Shaping a nanobody against a Tox-PL domain

The surface this nanobody covers belongs to a Tox-PL domain-containing protein from Chitinophaga fulva. It takes in a strand at the start of the target chain, a short helix rich in aromatic side chains, and a neighbouring patch of strands and loops that mixes greasy and polar residues. All structures and outcomes here are computed rather than measured, so real binding may differ.

The target sequence: MEKGRAPSFLENYFGRKFTYNLTIDQIKGRVGKPGDLGIVISIRGGGSAHVFNIYNNRGIIQFLDAQTGKVANLKDNYKVFGLLRTN

The starting nanobody: QVQLVESGGGLVQAGGSLRLSCAASGSVSSNPIVGWYRQAPGKQRELVATILYLDLTDYADSVKGRFTISRDNAKNTVYLQMNSLKPEDTAVYYCRHLKLGGSGGYSYWGQGTQVTVSS

Predicted structure:
């Protein structure tokens, strides 16, 4: 068992780096082709973080919270976004 | 704690197929990110297939169209179906679970299963 912080584990898992300080529009631009896939980390003003999938489903970009099975709430309280492209 | 056991490896002729299994035991209650890595002698371990939240899948270019990752949540088992095998697919295959929670995460590796593809 290995233990550590979520961004470091995700970078190690995929062999890629998060790009931080992106707006939501910049993130959408980075998954602009159908089938583009990534992980978004969203950091709130209190320092807590949330991890979502982002997926370009035939031109429709979805932010999905896998824990709830619902569309992710990306408004309010989030100060910093990071993106890790997985493909 | 999660324990992972890979199975299904072996010797196969080029062009053949194998199905690897990664059985998880313990507290596997959420939908973890699960991947198959492989490591050939003298090479770095590489991610070849992954299944993410909501069963979204992705593959390394070298295996696209030949390998398929899938998951049976009732059995806590992830599979790798490997078709049209090539000698360059020869490696030890490892499954890896990544579970995120709180401010951090946990990573678990299986012991590995050998796949040998003869020409």
């Amino acid at each position: 068992m290995e233990k550590g912080r979520a961004p470091s584990f995700l970078e190690n898992y995929f062999g890629r780096k998060f790009t931080y300080n992106l707006t939501i529009d910049q993130i959408k631009g980075r998954v602009g082709k159908p089938g583009d896939l990534g992980i978004v980390i969203s950091i709130r003003g209190g320092g807590s973080a949330h991890v979502f999938n982002i997926y370009n489903n035939r031109g429709i970009i979805q932010f999905l919270d896998a824990q709830t099975g619902k569309v992710a709430n990306l408004k309010d309280n989030y100060k910093v976004f990071g993106l890790l492209r997985t493909n | 704690q999660v324990q992972l056991v890979e199975s299904g490896g072996g010797l196969v002729q080029a062009g053949g197929s194998l199905r690897l299994s990664c059985a998880a035991s313990g507290s596997v209650s959420s939908n973890p990110i699960v991947g198959w890595y492989r490591q050939a002698p003298g090479k770095q371990r590489e991610l070849v297939a992954t299944i993410l939240y909501l069963d979204l899948t992705d593959y390394a270019d070298s295996v696209k169209g030949r390998f398929t990752i899938s998951r049976d949540n009732a059995k806590n088992t992830v599979y790798l179906q490997m078709n049209s095998l090539k000698p360059e697919d020869t490696a030890v295959y490892y499954c890896r679970h990544l579970k995120l929670g709180g401010s951090g995460g946990y990573s678990y590796w299986g012991q590995g299963t050998q796949v040998t593809v003869s020409s």

Residues are numbered sequentially along each chain, with no antibody scheme, and CDR1 to CDR3 are the nanobody's binding loops. Each candidate is built on and compared with the reference, the best design so far. Changes are always in the binder.

The first candidate pairs p.Ile33Val with p.Leu100Ile, and the predicted outcome for engagement of the target is a loss. In the reference, Ile33 in CDR1 rests against target Tyr13, while Leu100 in CDR3 meets target Leu10 and Val51. Valine is shorter and isoleucine branches closer to the backbone than leucine, so either could spoil a close fit. The candidate cannot be placed reliably on the target, and the starting design stays.

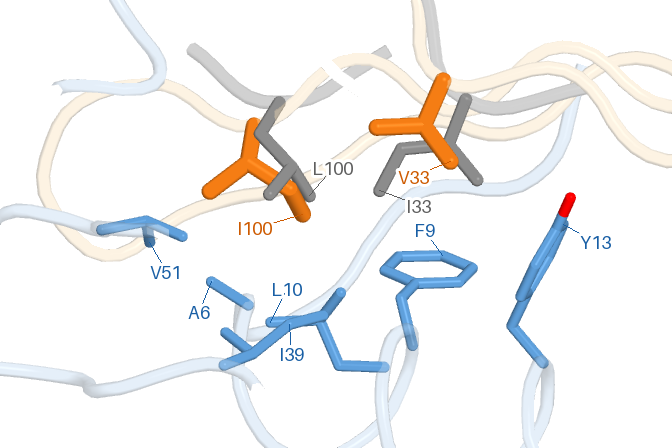
The p.Ile33Val and p.Leu100Ile sites near target Leu10, Tyr13 and Val51, with old side chains gray, new ones orange and target residues blue. These views use one predicted model apiece and draw its polar contacts as dashes; the discussion ignores those that don't recur across predictions.

For the p.Asp58His and p.Ser107Glu candidate, we'd expect weaker binding than the reference's. Asp58 in CDR2 lies against target Asn87. Ser107 in CDR3 touches target Phe9 and hydrogen-bonds to target Glu2 through both backbone and side chain. A long glutamate may fit poorly there, but the new arrangement is uncertain and histidine could equally be responsible.

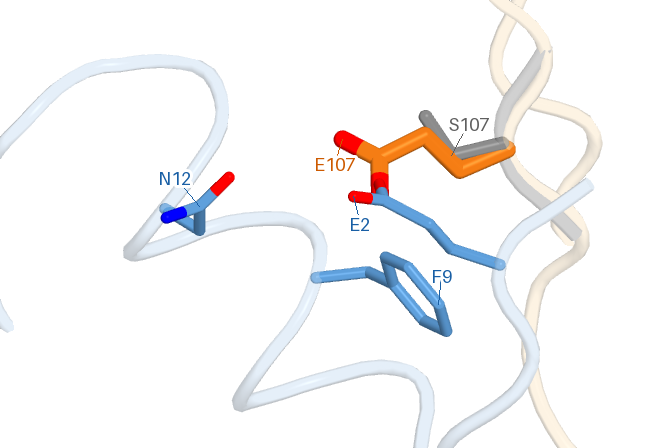
The p.Ser107Glu change, laid onto the reference pose beside target Glu2, Phe9 and Asn12.

After p.Gly35Pro and p.Ser103Asn, the binder is predicted to hold the target more loosely. The backbone of Gly35 in CDR1 hydrogen-bonds to target Tyr13, whereas Ser103 in CDR3 only grazes target Arg5 and Ala6. Proline restricts the backbone and lacks an amide hydrogen, making it the likelier culprit, though no dependable structure confirms this.

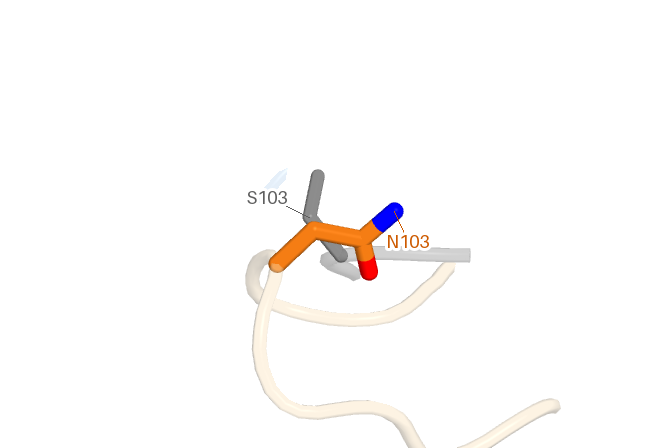
The p.Ser103Asn change, with no target residue near enough to draw.

Consider p.Thr50Val with p.Leu98Ile, a pair that worsens predicted binding. Thr50 in CDR2 hydrogen-bonds to target Tyr13, and Leu98 in CDR3 sits against target Phe9 and Tyr13. Valine keeps threonine's shape but lacks its hydroxyl, while isoleucine moves a branch beside the aromatic rings. The new contacts are unresolved, but either change could loosen the grip on the helix.

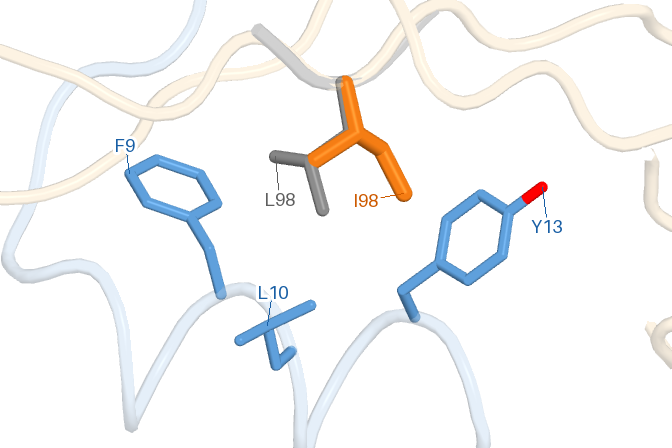
The p.Leu98Ile change, overlaid on the reference pose with target Phe9, Leu10 and Tyr13.

Combining p.Leu54Phe and p.Arg96His gives a loss in modelled engagement. Leu54 in CDR2 contacts target Leu64. Arg96 in CDR3 forms a salt bridge with target Glu2, hydrogen-bonds to Asn12 and leans on Tyr13. Histidine is shorter and mostly uncharged, so it probably cannot do all of this, although the candidate has no trustworthy placement to inspect.

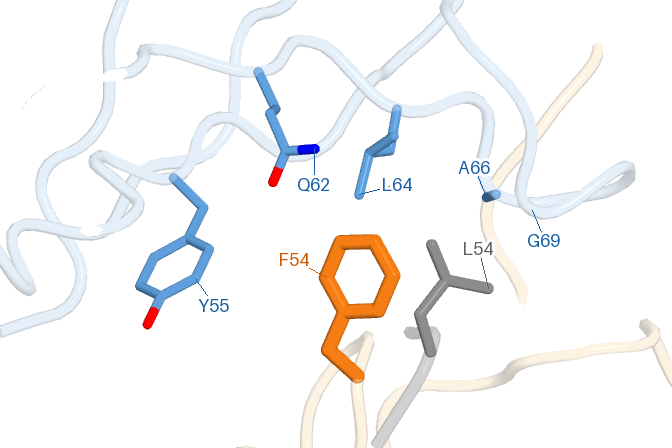
The p.Leu54Phe change among target Tyr55, Leu64, Ala66 and Gly69.

With p.Leu56Trp and p.Leu98Gly, we'd expect binding to be weaker. Leu56 in CDR2 nestles against target Leu37 and Tyr55, where tryptophan may be too large. Glycine at 98 removes the side chain that covers target Phe9 and Tyr13. How this candidate would dock is unclear, and the starting design remains the reference.

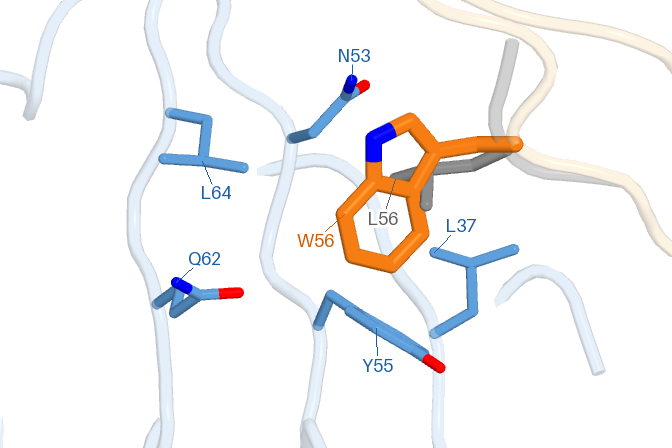
The p.Leu56Trp change, set onto the reference pose near target Leu37, Asn53 and Tyr55.

After p.Leu52Met and p.Gly101Tyr, the binder is predicted to hold on more tightly. Leu52 in CDR2 touches target Phe14 and Leu37, and methionine keeps only Phe14. Gly101 in CDR3 has no steady partner, and tyrosine just brushes target Gln67. Binder Tyr53 also loses contact with target Asn53. These contacts do not explain the gain, though replacing a flexible glycine might steady the loop. Both changes carry forward into the new reference.

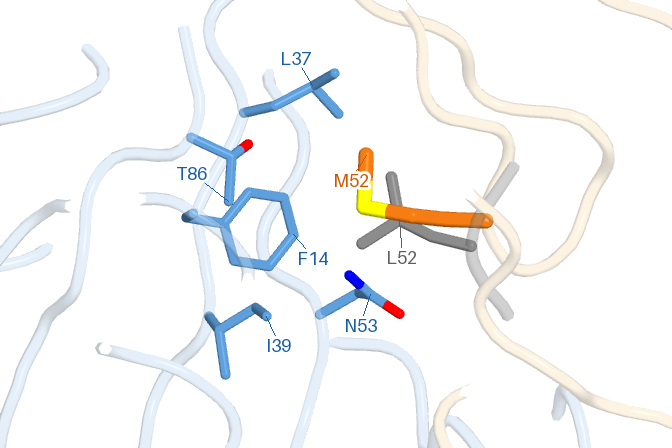
The p.Leu52Met change beside target Phe14, Leu37 and Asn53.

Take p.Leu100Met with p.Ser107Phe, which sharply worsens predicted binding. In this reference, Leu100 rests on target Ala6 and Leu10, and its backbone hydrogen-bonds to target Gln67. Methionine is similarly greasy but more flexible. Phenylalanine at 107 swaps the hydroxyl that bonds to target Glu2 for a ring that may crowd target Phe9. No reliable complex emerges to separate these effects.

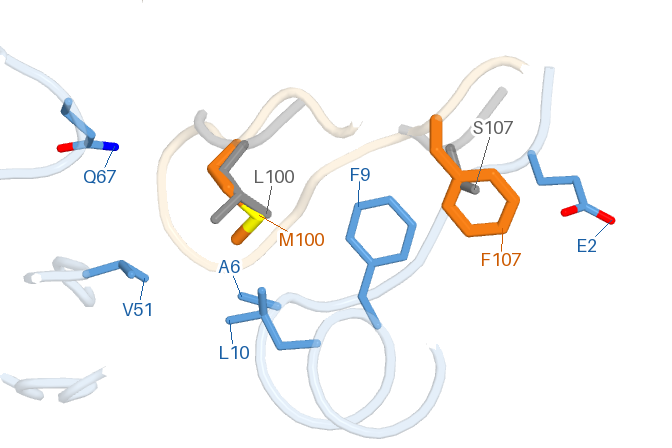
The p.Leu100Met and p.Ser107Phe changes with target Glu2, Ala6, Phe9 and Leu10.

The computed outcome of p.Gly35Asn and p.Tyr108Gln is a large loss. Gly35 brings its backbone up to target Tyr13, and Tyr108 in CDR3 lies against target Met1. Glutamine offers that methionine less nonpolar surface. Asparagine, like proline earlier, may intrude where there is room only for glycine, but the candidate's position is too uncertain to tell.

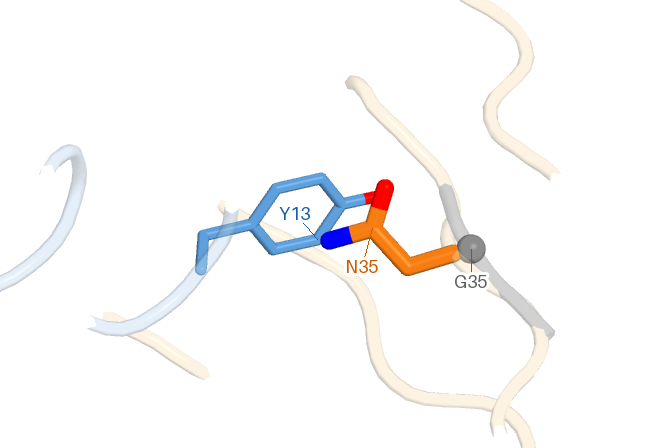
The p.Gly35Asn change, superimposed on the reference pose next to target Tyr13.

For p.Leu100Phe and p.Tyr108Phe, we'd expect weaker binding than the reference's. Phe100 still touches target Ala6 and Leu10, but the backbone hydrogen bond to target Gln67 is gone. Phe108 keeps the contact with target Met1. The larger ring at 100 may shift the loop, although losing the hydroxyl at 108 could also matter.

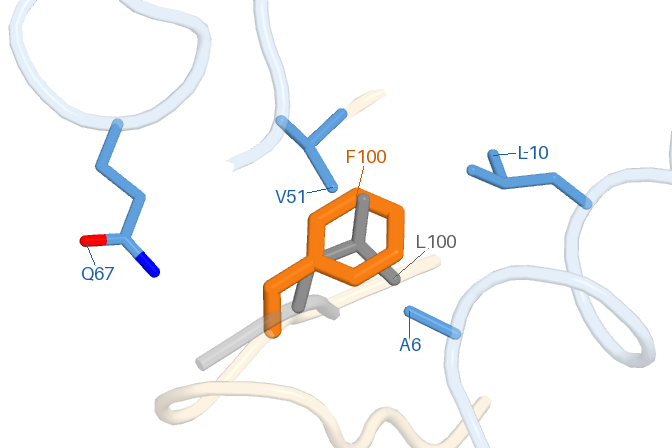
The p.Leu100Phe change amid target Ala6, Leu10, Val51 and Gln67.

After p.Leu100Gln and p.Ser107Ile, the modelled hold on the target is far looser. Glutamine puts a polar amide where leucine meets the nonpolar Ala6 and Leu10 of the target. Isoleucine adds branched bulk at 107 and cannot make serine's side-chain bond to target Glu2. Both are plausible costs, though the new contacts cannot be read with confidence.

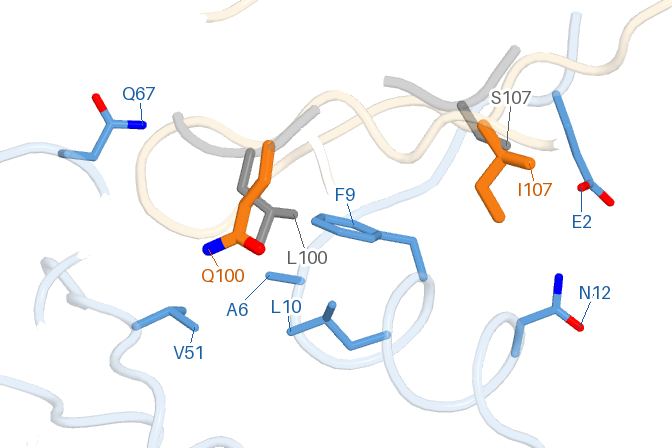
The p.Leu100Gln and p.Ser107Ile changes near target Glu2, Phe9, Leu10 and Gln67.

Consider p.Leu100Ser with p.Ser103Ala, which greatly weakens predicted binding. Ser103 now shares a backbone hydrogen bond with target Ala6, something alanine could in principle keep. Serine at 100 is small and polar, a poor substitute for leucine against target Ala6 and Leu10. That points to position 100, but only by inference, as the candidate finds no convincing fit.

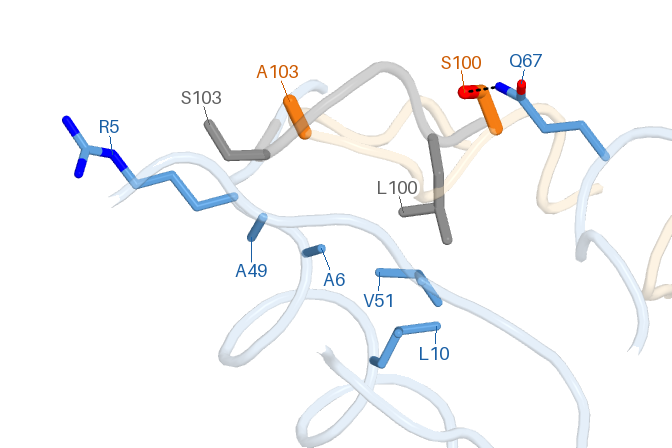
The p.Leu100Ser and p.Ser103Ala changes with target Ala6, Leu10, Ala49 and Val51.

For p.Leu54Phe together with p.Gly105Ala, the predicted outcome is an improvement. Phe54 keeps leucine's contact with target Leu64 and also reaches Gly69. Ala105 in CDR3 preserves the backbone hydrogen bond with target Gly4 and adds a methyl group against target Phe9. Each extends the packing, so either may contribute, and both join the reference. The result also suggests that histidine at 96 was the trouble when Phe54 appeared earlier, although the background differs.

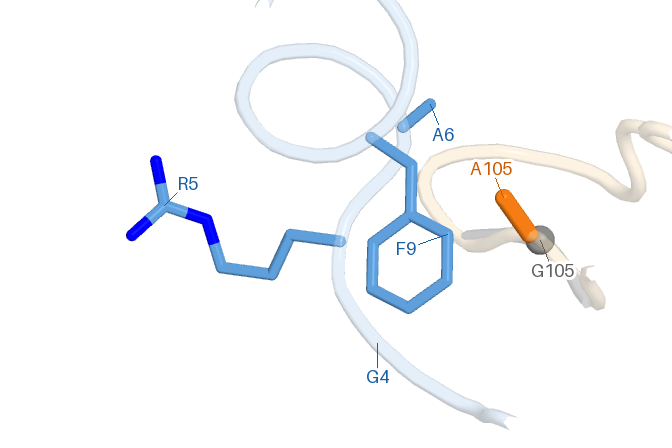
The p.Gly105Ala change beside target Gly4, Ala6 and Phe9.

With p.Ser103Asp and p.Gly104Asp in CDR3, we'd expect binding to be weaker. Asp103 retains the backbone bond with target Ala6 and gains a hydrogen bond to the backbone of target Ala49. Position 104 only skims the target before and after. The contacts leave the loss unexplained; adjacent negative charges or the removal of glycine may strain the loop.

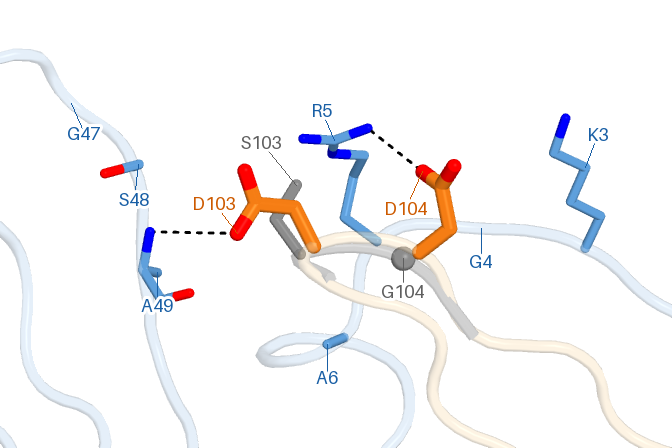
The p.Ser103Asp and p.Gly104Asp changes near target Lys3, Gly4, Ala6 and Ala49.

After p.Tyr53Ala and p.Ser107Asp, the binder is expected to grip more tightly than the reference. Ala53 in CDR2 touches target Ala66, as tyrosine does. Asp107 keeps the backbone bond to target Glu2 and the contact with Phe9, but gives up serine's side-chain bond and sets a negative charge near that glutamate. Elsewhere, binder Ala105 gains contact with target Ala6, binder Leu47 and Met52 ease away from target Phe14, and binder Arg96 loses its salt bridge.

Much of that looks unfavourable, so the contacts do not account for the gain. Shedding a bulky tyrosine may let the binder settle differently, but neither change is tested alone. Both are carried forward.

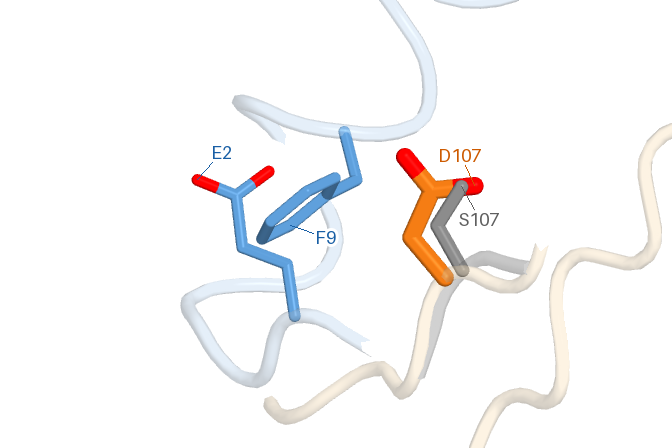
The p.Ser107Asp change next to target Glu2 and Phe9.

Now take p.Leu56Ile with p.Gly102Pro, which makes predicted binding much worse. Leu56 touches target Leu37, Asn53 and Tyr55, and isoleucine no longer reaches Asn53. Gly102 in CDR3 lightly brushes target Ala6, Ala49, Val51 and Gln67, while proline stays near only Ala49. Binder Leu47 regains target Phe14, but binder Ser103 loses its backbone bond with target Ala6, suggesting that proline distorts the loop.

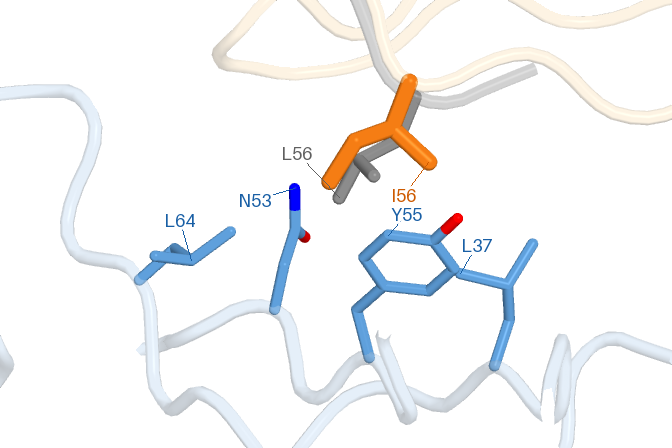
The p.Leu56Ile change against target Leu37, Asn53 and Tyr55.

The modelled outcome of p.Met52Asn and p.Leu56Phe is a large loss of engagement. Met52 now only skirts target Phe14, Leu37, Asn53 and Thr86, yet polar asparagine may suit this partly greasy spot poorly. Phenylalanine, like tryptophan earlier, may overfill the space at 56 beside target Leu37 and Tyr55. Without a credible docked structure, both explanations stay open.

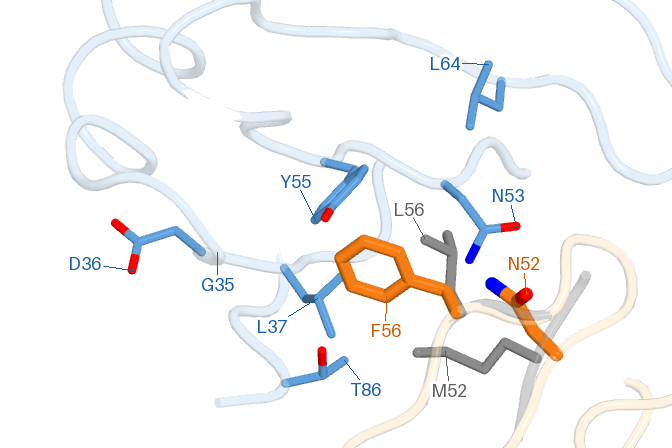
The p.Met52Asn and p.Leu56Phe changes, laid onto the reference pose with target Leu37, Asn53, Tyr55 and Thr86.

For p.Thr50Gly and p.Ala53Asp, we'd expect far weaker binding. Thr50 both hydrogen-bonds to and presses against target Tyr13, and glycine has no side chain for either job. Aspartate brings a charge to the small nonpolar contact between Ala53 and target Ala66. Either could be costly, though the resulting interface is undetermined. The reference stands.

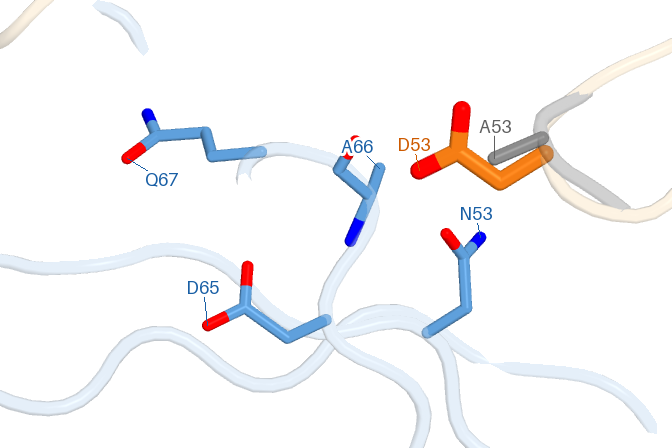
The p.Ala53Asp change, overlaid on the reference pose near target Asp65, Ala66 and Gln67.

The best design overall carries p.Leu52Met, p.Tyr53Ala, p.Leu54Phe, p.Gly101Tyr, p.Gly105Ala and p.Ser107Asp. Its interface is modelled with confidence, and it is predicted to bind far better than the starting nanobody.

Its sequence: QVQLVESGGGLVQAGGSLRLSCAASGSVSSNPIVGWYRQAPGKQRELVATIMAFDLTDYADSVKGRFTISRDNAKNTVYLQMNSLKPEDTAVYYCRHLKLYGSGAYDYWGQGTQVTVSS

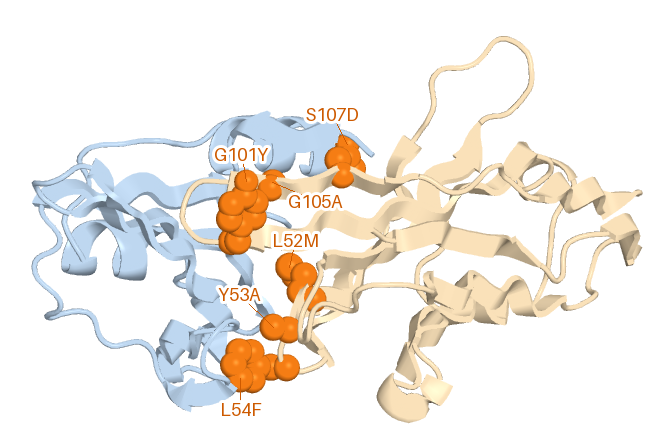
The whole final complex, with the target pale blue, the binder pale orange and side chains that differ from the start as orange spheres.

The predictions favor a binder that surrounds target Tyr13. Binder Ile33, Leu47 and Leu98 supply nonpolar packing, while Tyr37, Thr50 and the backbone at 34 and 35 supply hydrogen bonds. Binder Arg96 lies against the same residue and bonds to target Asn12. Because changes come in pairs, individual preferences are inferred, but glycine at 35, threonine at 50, arginine at 96 and leucine at 98 all look worth keeping.

Along the start of the target chain, the predictions favor backbone pairing from binder positions 103, 105 and 107 to target Ala6, Gly4 and Glu2, with compact side chains such as alanine at 105 and serine or aspartate at 107. Binder Tyr106 and Tyr108 cover target Met1. On the neighbouring patch, they favor leucine at 56 and 100, and accommodate a small residue at 53 and an aromatic ring at 54.

What they disfavor is proline at 35 or 102, paired aspartates at 103 and 104, bulky side chains at 56 or 107, and swaps of the closely fitted leucines at 56, 98 and 100. At those leucines, even isoleucine appears only in candidates predicted to bind more weakly.